The target is an S1 RNA-binding domain-containing protein, and the sequence used here may be just one domain of it.

Target sequence: MSIAKGQIVEGVVTGITNFGAFIELPGGITGLVHISEVADTYVKDVNDFLKDRDKVKVKVINIDDKGKIGLSIRQAKVKPKKPDISFEDKLSKFIKDSEEKLAFLKKNTEQKRRRNSRS

The binder is a helical minibinder of 67 residues.

Starting design: SNEEEAKKIYFDLLWEAAELTIEIKKHYDDKIVEELNKLIQIVIESGDIDKLKKAVKLLKKIVKSRN

In silico complex, binder last:
Amino acid sequence: MSIAKGQIVEGVVTGITNFGAFIELPGGITGLVHISEVADTYVKDVNDFLKDRDKVKVKVINIDDKGKIGLSIRQAKVKPKKPDISFEDKLSKFIKDSEEKLAFLKKNTEQKRRRNSRS
Amino acid sequence: SNEEEAKKIYFDLLWEAAELTIEIKKHYDDKIVEELNKLIQIVIESGDIDKLKKAVKLLKKIVKSRN
Repeated sequence: MSIAKGQIVEGVVTGITNFGAFIELPGGITGLVHISEVADTYVKDVNDFLKDRDKVKVKVINIDDKGKIGLSIRQAKVKPKKPDISFEDKLSKFIKDSEEKLAFLKKNTEQKRRRNSRS
Repeated sequence: SNEEEAKKIYFDLLWEAAELTIEIKKHYDDKIVEELNKLIQIVIESGDIDKLKKAVKLLKKIVKSRN
């Protein structure tokens, strides 16, 4: 079975570094997932998300002239379609959630720990 | 385009760095490997192709010194 750009296949993690992981694909072909393609969130260390012998779905995003294959775990996921929520909506939700957390922490901390929170 | 050529060069260097790092893990103790990983991560986060080239050269030298 040949591997083509855009194809989603299941592979097995065969080597991990902090900045990427090698994935063995069907047919004995190896590809590389860059740290930026592991998840939709910021990934500091690939070892926090992947382990040797994990089975993962990957999308083929690049095949170079030397036959090296670039893979993405992030792009292989079936994403629930969120409405096209603008950056402003996401920012507003973040601010609101942060305000609720801060108010909760302030209330509980002031009752017991206000000496350590001097400003 | 220059941007597409730079992406190809960057990917090739990244592949080599990953191969070399895995090879080094087989033969060196965890402290040395951890320090190399920190250095390479800084280089990767910089996005600087020239620094990545230098890092790959260093990794190659370390692997060759093992042989």

The site spans target strands bearing Thr17, Phe22, Leu32, His34 and Lys68, and loops bearing Asn18, Phe19 and Tyr42. All structures and binding effects described here come from computation, not measurement. Each variant makes one or more replacements in the running best, which is initially the starting design.

## Variant 1: Ala18Gly

Ala18, in the binder's first helix, packs against target Phe19 and Phe22. Is Ala18Gly likely to make the binder stickier toward the target?

Result: No, likely far less sticky. No reliable pose emerges. Glycine removes a methyl group and tends to loosen helices, costs this starting interface apparently cannot absorb.

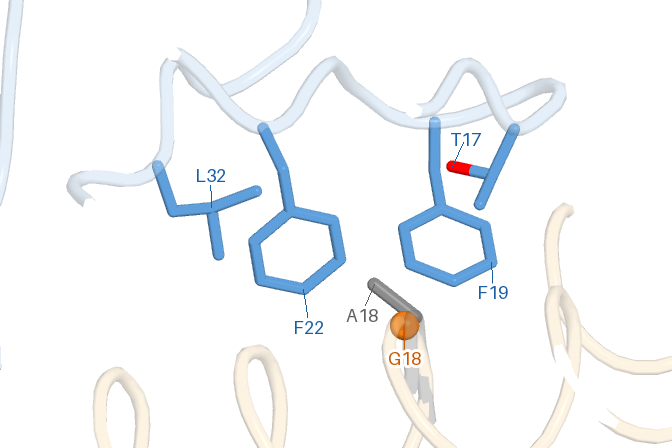
Ala18Gly near target Thr17, Phe19, Phe22 and Leu32, with the old side chain gray, the new one orange and target residues blue. In every panel, a dashed line is a polar contact in that particular model; the text counts only contacts that most of the models share.

## Variant 2: Tyr10Arg and Ile44Ala

Binder Tyr10, in the first helix, has no consistent target contact, while Ile44, in the second, rests on target Phe19. Do Tyr10Arg and Ile44Ala leave predicted binding increased, decreased or unchanged?

Result: Greatly decreased, and the binder's placement becomes uncertain. Lost nonpolar cover for target Phe19 is a plausible cause, but either replacement could be responsible.

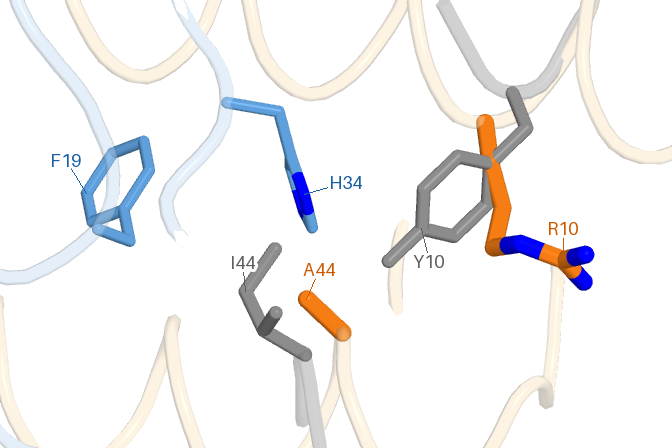
Ile44Ala and Tyr10Arg, laid onto the earlier pose, with target Phe19 and His34.

## Variant 3: Trp15Thr and Gln41Tyr

The binder's first-helix Trp15 lies against target Phe22, Gly31, Leu32, Lys68 and Ile69. Its second-helix Gln41 hydrogen-bonds to the backbone of target Lys44. Is the Trp15Thr and Gln41Tyr version predicted to be a better binder than the running best?

Result: No, it is predicted to be a far poorer binder, with no dependable pose. Threonine probably cannot cover the surface that tryptophan's broad ring does, though Gln41Tyr may also contribute.

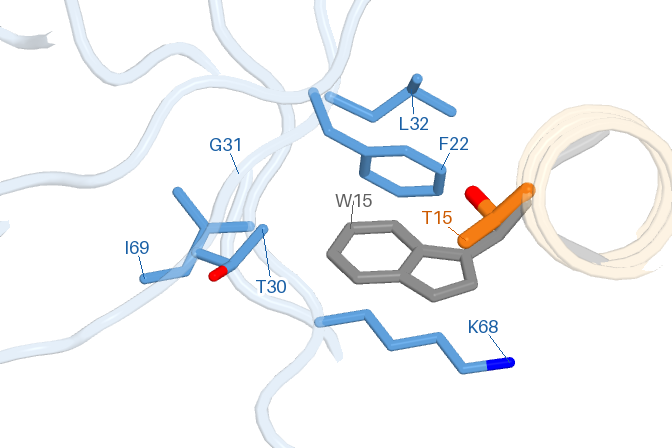
Trp15Thr, laid onto the earlier pose, with target Phe22, Gly31, Leu32, Lys68 and Ile69.

## Variant 4: Trp15Leu and Ile22His

Binder Trp15 covers the target patch around Leu32, and Ile22, further along the helix, touches target Gly15, Thr17 and Phe22. Are Trp15Leu and Ile22His expected to favour or disfavour binding?

Result: They strongly disfavour predicted binding, and no trustworthy pose is found. Leucine is smaller than tryptophan and histidine more polar than isoleucine, so either could spoil the packing around target Phe22.

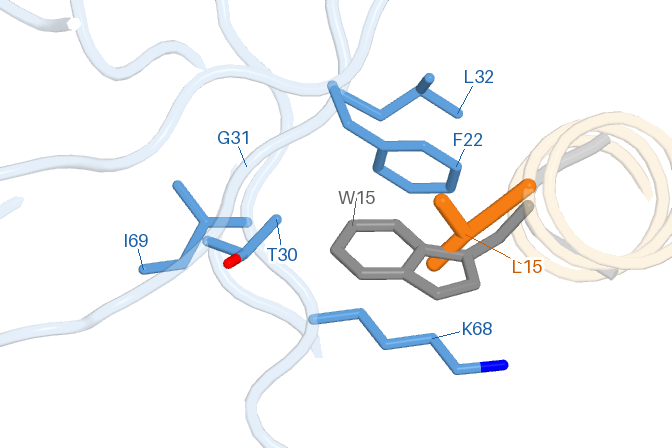
Trp15Leu, laid onto the earlier pose, with target Phe22, Gly31, Leu32, Lys68 and Ile69.

## Variant 5: Ile22Leu

Binder Ile22 sits against target Gly15, Thr17 and Phe22. Does Ile22Leu hurt or help modelled binding?

Result: Neither, to any clear degree. Leucine keeps those contacts and also reaches target Ile16, suggesting that nonpolar character matters more here than exact branching. The running best stays.

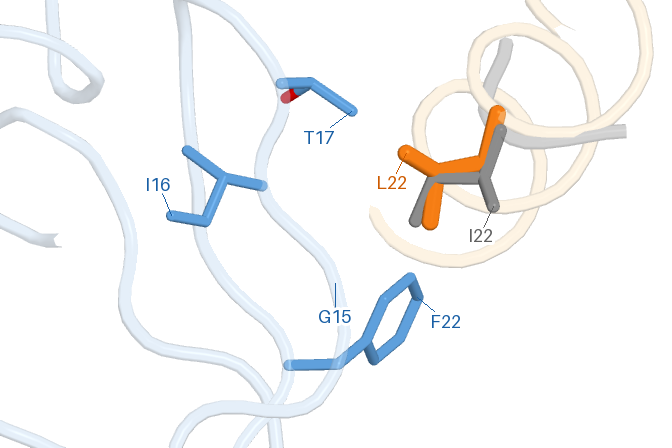
Ile22Leu with target Gly15, Ile16, Thr17 and Phe22.

## Variant 6: Glu45Trp

Glu45, in the binder's second helix, hydrogen-bonds to target Tyr42. Consider Glu45Trp: does it raise, lower or preserve predicted binding?

Result: It lowers it, leaving the pose in doubt. A rigid, bulky ring may fit poorly beside this target loop.

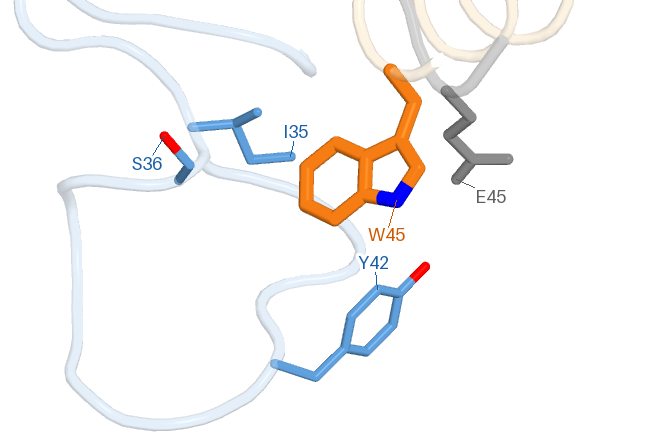
Glu45Trp with target Ile35, Ser36 and Tyr42.

## Variant 7: Leu14Arg and Ala18Gly

In the binder's first helix, Leu14 touches target His34, and Ala18 touches target Phe19 and Phe22. Are Leu14Arg and Ala18Gly likely to make the binder stickier?

Result: No, likely far less sticky, with no convincing pose. Ala18Gly alone already does this to the starting design, so the arginine's effect cannot be read.

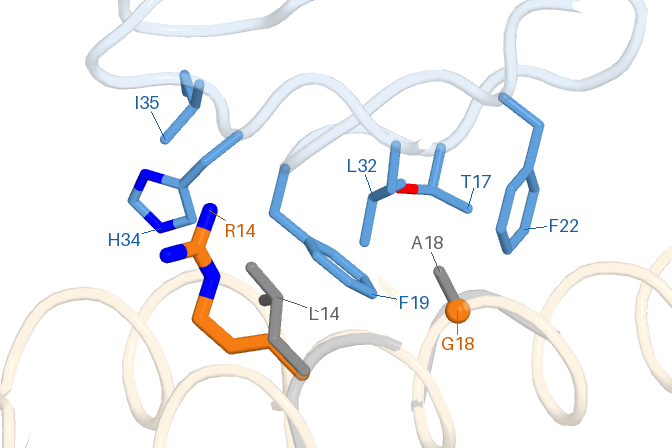
Leu14Arg and Ala18Gly, laid onto the earlier pose, with target Phe19, Phe22, Leu32 and His34.

## Variant 8: Gln41His and Glu45Asn

Binder Gln41 hydrogen-bonds to the backbone of target Lys44, and binder Glu45 to target Tyr42. With Gln41His and Glu45Asn, is computed binding increased, decreased or unchanged?

Result: Sharply decreased, and the binder has no settled position. Both new side chains are polar but may lack the reach or geometry for this loop. Their effects cannot be separated.

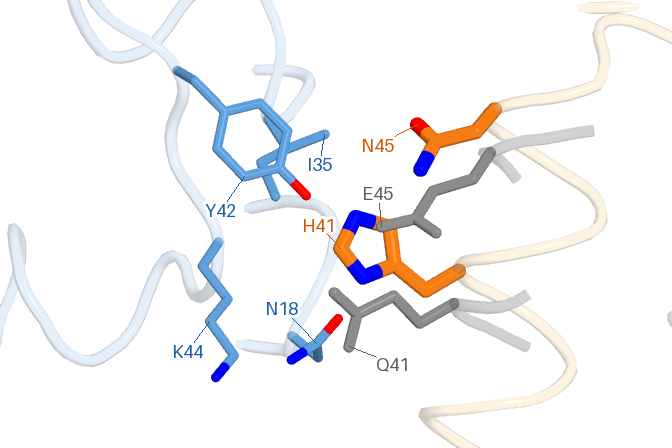
Gln41His and Glu45Asn with target Asn18, Ile35, Tyr42 and Lys44.

## Variant 9: Ala18Glu

Binder Ala18 nestles against target Phe19 and Phe22. Is the Ala18Glu version expected to bind better than the running best?

Result: No, it is expected to bind far more poorly, and no credible pose remains. Glutamate probably crowds the aromatic rings and would bury a charge between them.

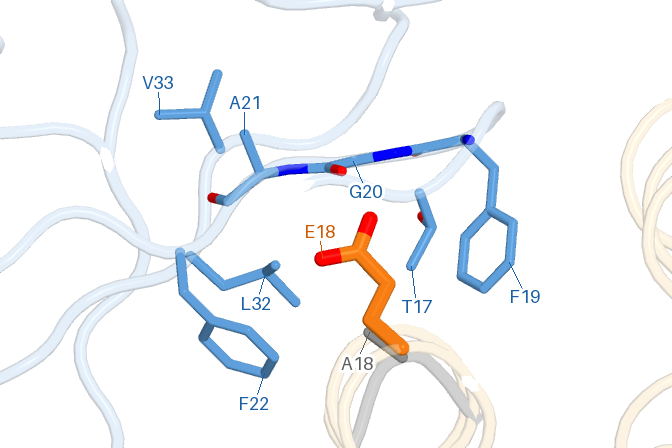
Ala18Glu, laid onto the earlier pose, with target Thr17, Phe19, Phe22 and Leu32.

## Variant 10: Ile40Trp and Glu45Asp

In the binder's second helix, Ile40 contacts target Phe19 and Glu45 hydrogen-bonds to target Tyr42. Do Ile40Trp and Glu45Asp favour or disfavour predicted binding?

Result: They strongly disfavour it, and the pose is unresolved. Tryptophan may be too large beside target Phe19, aspartate too short for target Tyr42, or both.

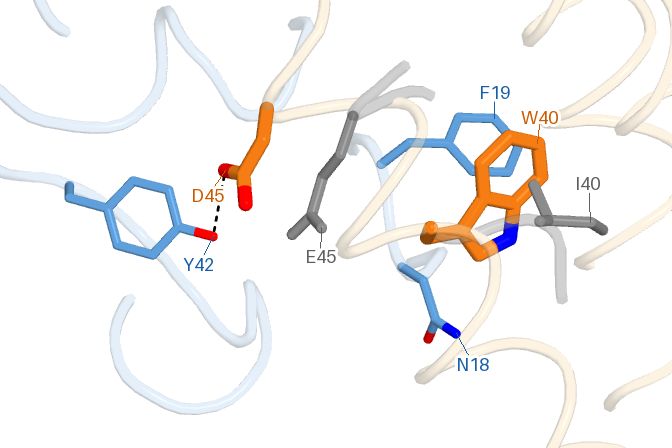
Glu45Asp and Ile40Trp with target Asn18, Phe19 and Tyr42.

## Variant 11: Glu45Arg and Asp50Arg

Binder Glu45 hydrogen-bonds to target Tyr42, while Asp50, in the binder's third helix, makes no lasting target contact. Are Glu45Arg and Asp50Arg predicted to hurt or help binding?

Result: They are predicted to help, and both enter the running best. Binder Arg45 lies against target Ile35 and Tyr42 and hydrogen-bonds to the backbone of target Val43. Binder Arg50 stays out of contact.

Elsewhere, binder Lys8 forms a salt bridge with target Asp65, binder Tyr10 hydrogen-bonds to target His34, and binder Gln41 to the backbone of target Asn18. Binder Asn37 loses a hydrogen bond to that asparagine. Arginine's long stem and hydrogen-donating tip plausibly suit the loop, but the gain belongs to the pair.

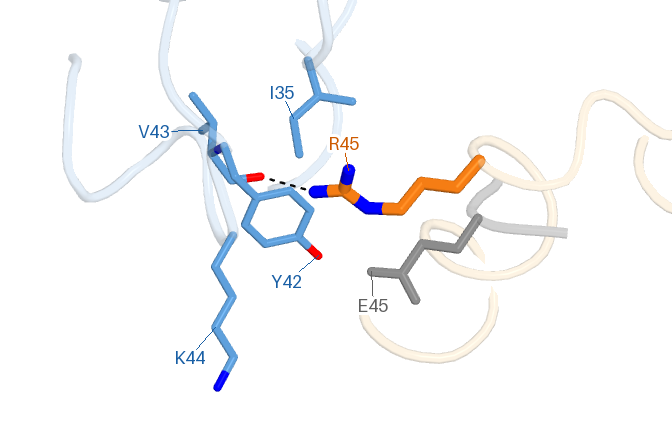
Glu45Arg with target Ile35, Tyr42, Val43 and Lys44.

## Variant 12: Leu58Met

Leu58, in the binder's third helix, has no regular contact with the target. Does Leu58Met raise, lower or preserve modelled binding?

Result: It roughly preserves it and is not kept. Methionine also stays clear of the target. The salt bridge from binder Lys8 to target Asp65 disappears, suggesting that it contributes little.

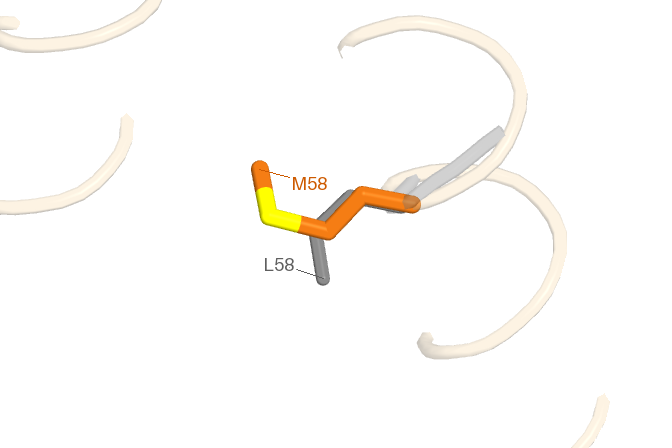
Leu58Met, with no target residue close enough to be drawn.

## Variant 13: Asn37Glu

Asn37, in the binder's second helix, touches target Asn18 and hydrogen-bonds to it through its own backbone. Is Asn37Glu likely to make the binder stickier?

Result: Yes, likely stickier, and it joins the running best. Binder Glu37 lies against target Thr17 and Asn18 and hydrogen-bonds to the latter's backbone, probably thanks to its extra length. Binder Arg45 also gains a hydrogen bond to target Tyr42.

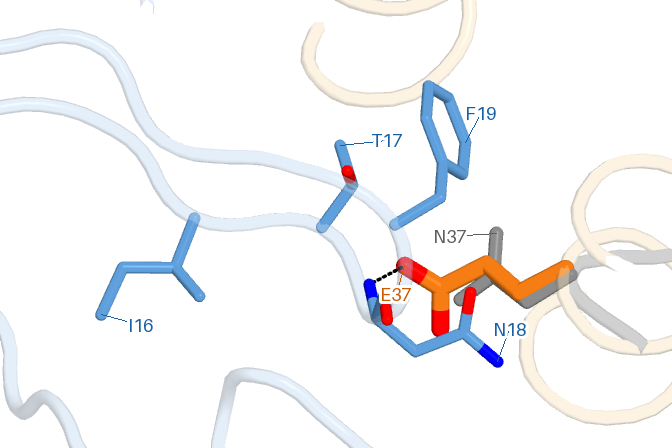
Asn37Glu with target Ile16, Thr17, Asn18 and Phe19.

## Variant 14: Ile22Glu

Binder Ile22 covers target Gly15, Thr17 and Phe22. Does Ile22Glu leave predicted binding increased, decreased or unchanged?

Result: Greatly decreased. Glutamate still touches target Gly15 and Phe22 and adds a hydrogen bond to the backbone of target Ile16, but loses target Thr17. Binder Gln41 also stops packing against target Asn18. The new bond probably cannot repay the cost of a charge on this nonpolar patch.

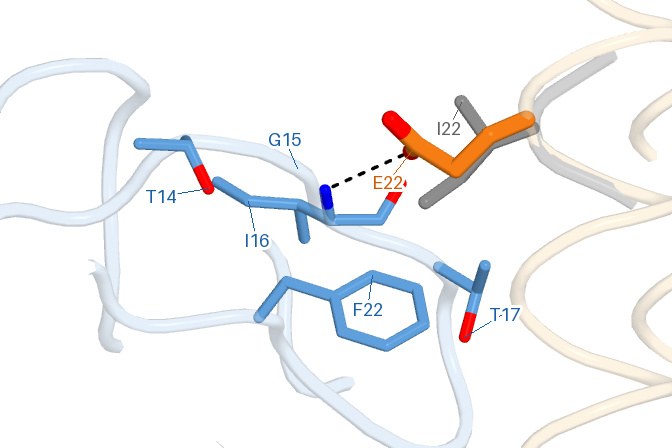
Ile22Glu with target Gly15, Ile16, Thr17 and Phe22.

## Variant 15: Ala17His

Ala17, in the binder's first helix, sits against target Phe19. Is the Ala17His version a better predicted binder than the running best?

Result: No, it is a far poorer one in the prediction, and cannot be placed reliably. There is probably no room for a ring so close to target Phe19.

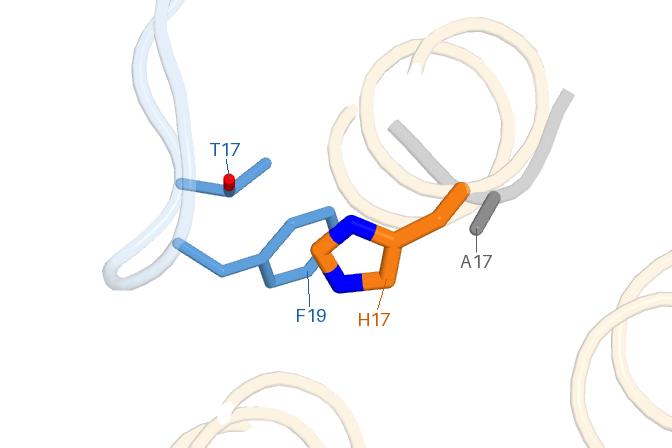
Ala17His, laid onto the earlier pose, with target Thr17 and Phe19.

## Variant 16: Glu19Ile and Arg45Ile

The binder's first-helix Glu19 touches target Phe22. Its Arg45 packs against target Tyr42 and hydrogen-bonds to that residue and the backbone of target Val43. Do Glu19Ile and Arg45Ile favour or disfavour computed binding?

Result: They do neither appreciably, and the running best stands. Binder Ile19 keeps the contact with target Phe22, while Ile45 has no stable target partner. Binder Tyr10 gains packing against target His34, and binder Gln41 loses a hydrogen bond to target Asn18. Better nonpolar packing at position 19 might offset the lost arginine contacts, but neither replacement is tested alone.

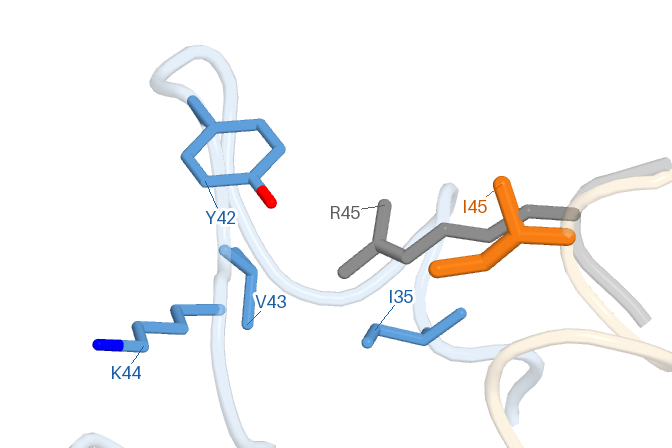
Arg45Ile with target Ile35, Tyr42, Val43 and Lys44.

## Variant 17: Arg45Ala

Binder Arg45 engages target Tyr42 and the backbone of target Val43. Is Arg45Ala expected to hurt or help binding?

Result: It is expected to hurt greatly. Alanine no longer holds the loop, and binder Tyr10 loses its hydrogen bond to target His34. Arginine evidently matters in this design, although the previous variant fares adequately without it, a difference the contacts do not fully explain.

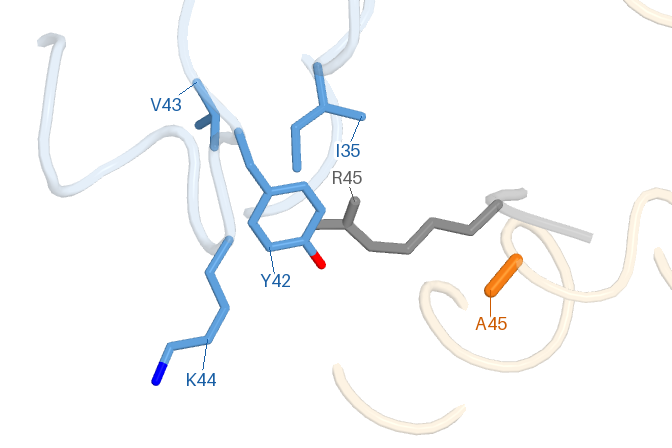
Arg45Ala with target Ile35, Tyr42, Val43 and Lys44.

## Variant 18: Leu39Arg and Ile40Thr

In the binder's second helix, Leu39 has no persistent target contact and Ile40 rests on target Phe19. Do Leu39Arg and Ile40Thr raise, lower or preserve predicted binding?

Result: They raise it, and both are carried forward. Binder Thr40 still touches target Phe19, Arg39 remains out of contact, and Tyr10 gains packing against target His34. The smaller threonine may let the helices settle more closely, but the contacts offer little explanation and neither replacement can be credited alone.

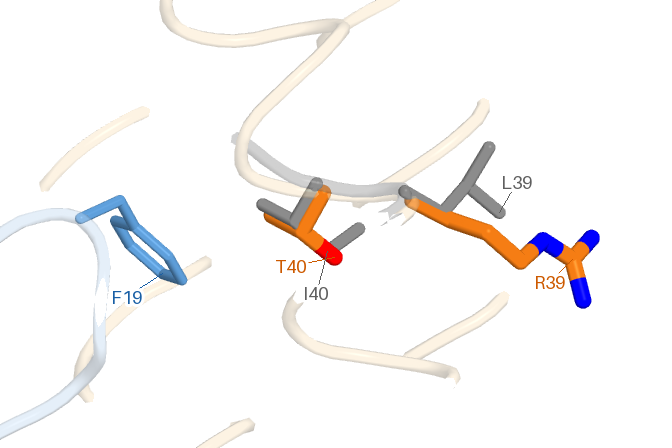
Ile40Thr and Leu39Arg with target Phe19.

## Variant 19: Ala18Gly and Gln41Leu

Binder Ala18 touches target Phe19 and Phe22. Binder Gln41 packs against target Asn18, Phe19 and Ile35 and hydrogen-bonds to the backbones of target Asn18 and Lys44. Are Ala18Gly and Gln41Leu likely to make the binder stickier?

Result: No, likely about unchanged, and neither is kept. Binder Gly18 only grazes target Thr17, Phe19 and Phe22. Binder Leu41 retains the packing without the hydrogen bonds, and the backbone of binder Glu37 gains one to target Asn18. Glycine may now be tolerated because the improved interface can absorb its cost, or because leucine compensates.

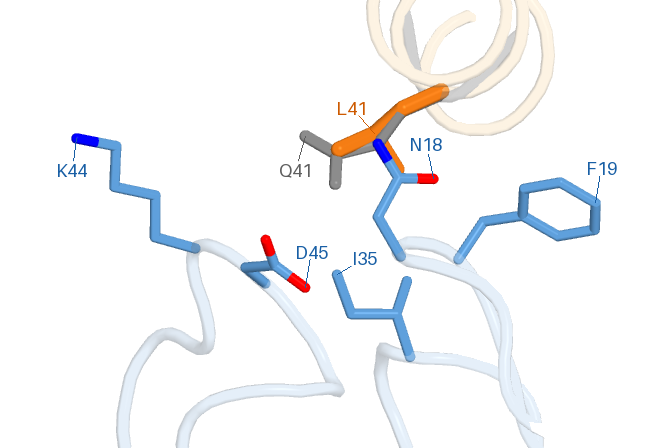
Gln41Leu with target Asn18, Phe19, Ile35, Lys44 and Asp45.

## The overall best

Variant 18 is the best design, carrying Asn37Glu, Leu39Arg, Ile40Thr, Glu45Arg and Asp50Arg. It is predicted to bind far better than the starting design, and its modelled interface is confident.

Final design: SNEEEAKKIYFDLLWEAAELTIEIKKHYDDKIVEELEKRTQIVIRSGDIRKLKKAVKLLKKIVKSRN

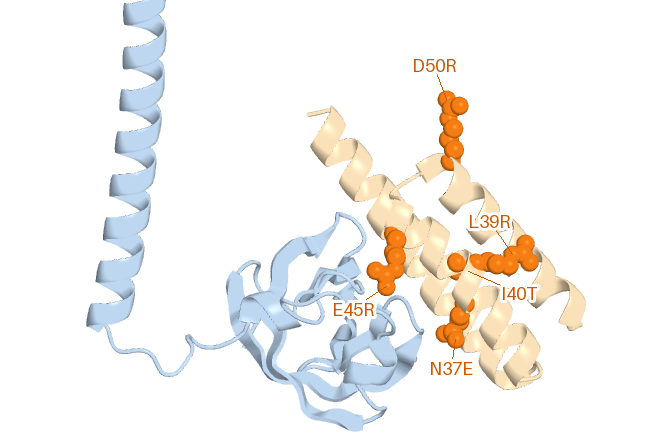
The whole final complex, with the target pale blue, the binder pale orange and side chains that differ from the start as orange spheres.

## What this target wants from a binder

The predictions favour a largely nonpolar first-helix face. Binder Phe11, Leu14 and Trp15 cover the surface around target Leu32, although none is replaced alone. Alanine suits binder positions 17 and 18, tight against target Phe19, and isoleucine or leucine suits position 22, over target Thr17 and Phe22. At the edges, binder Asp12 forms salt bridges with target Lys66 and Lys68, and binder Tyr10 engages target His34.

On the second helix, the predictions favour modest side chains against target Phe19, such as binder Thr40 and Ile44, and long polar ones reaching the target's loops. Binder Glu37 meets the backbone of target Asn18, binder Gln41 the backbones of target Asn18 and Lys44, and binder Arg45 meets target Tyr42 and the neighbouring backbone.

The predictions argue against histidine at binder position 17, glutamate at 18 or 22, and tryptophan or alanine at 45. Variants that shrink binder Trp15 also fare poorly, and glycine at 18 is a risk whose predicted cost depends on the rest of the design.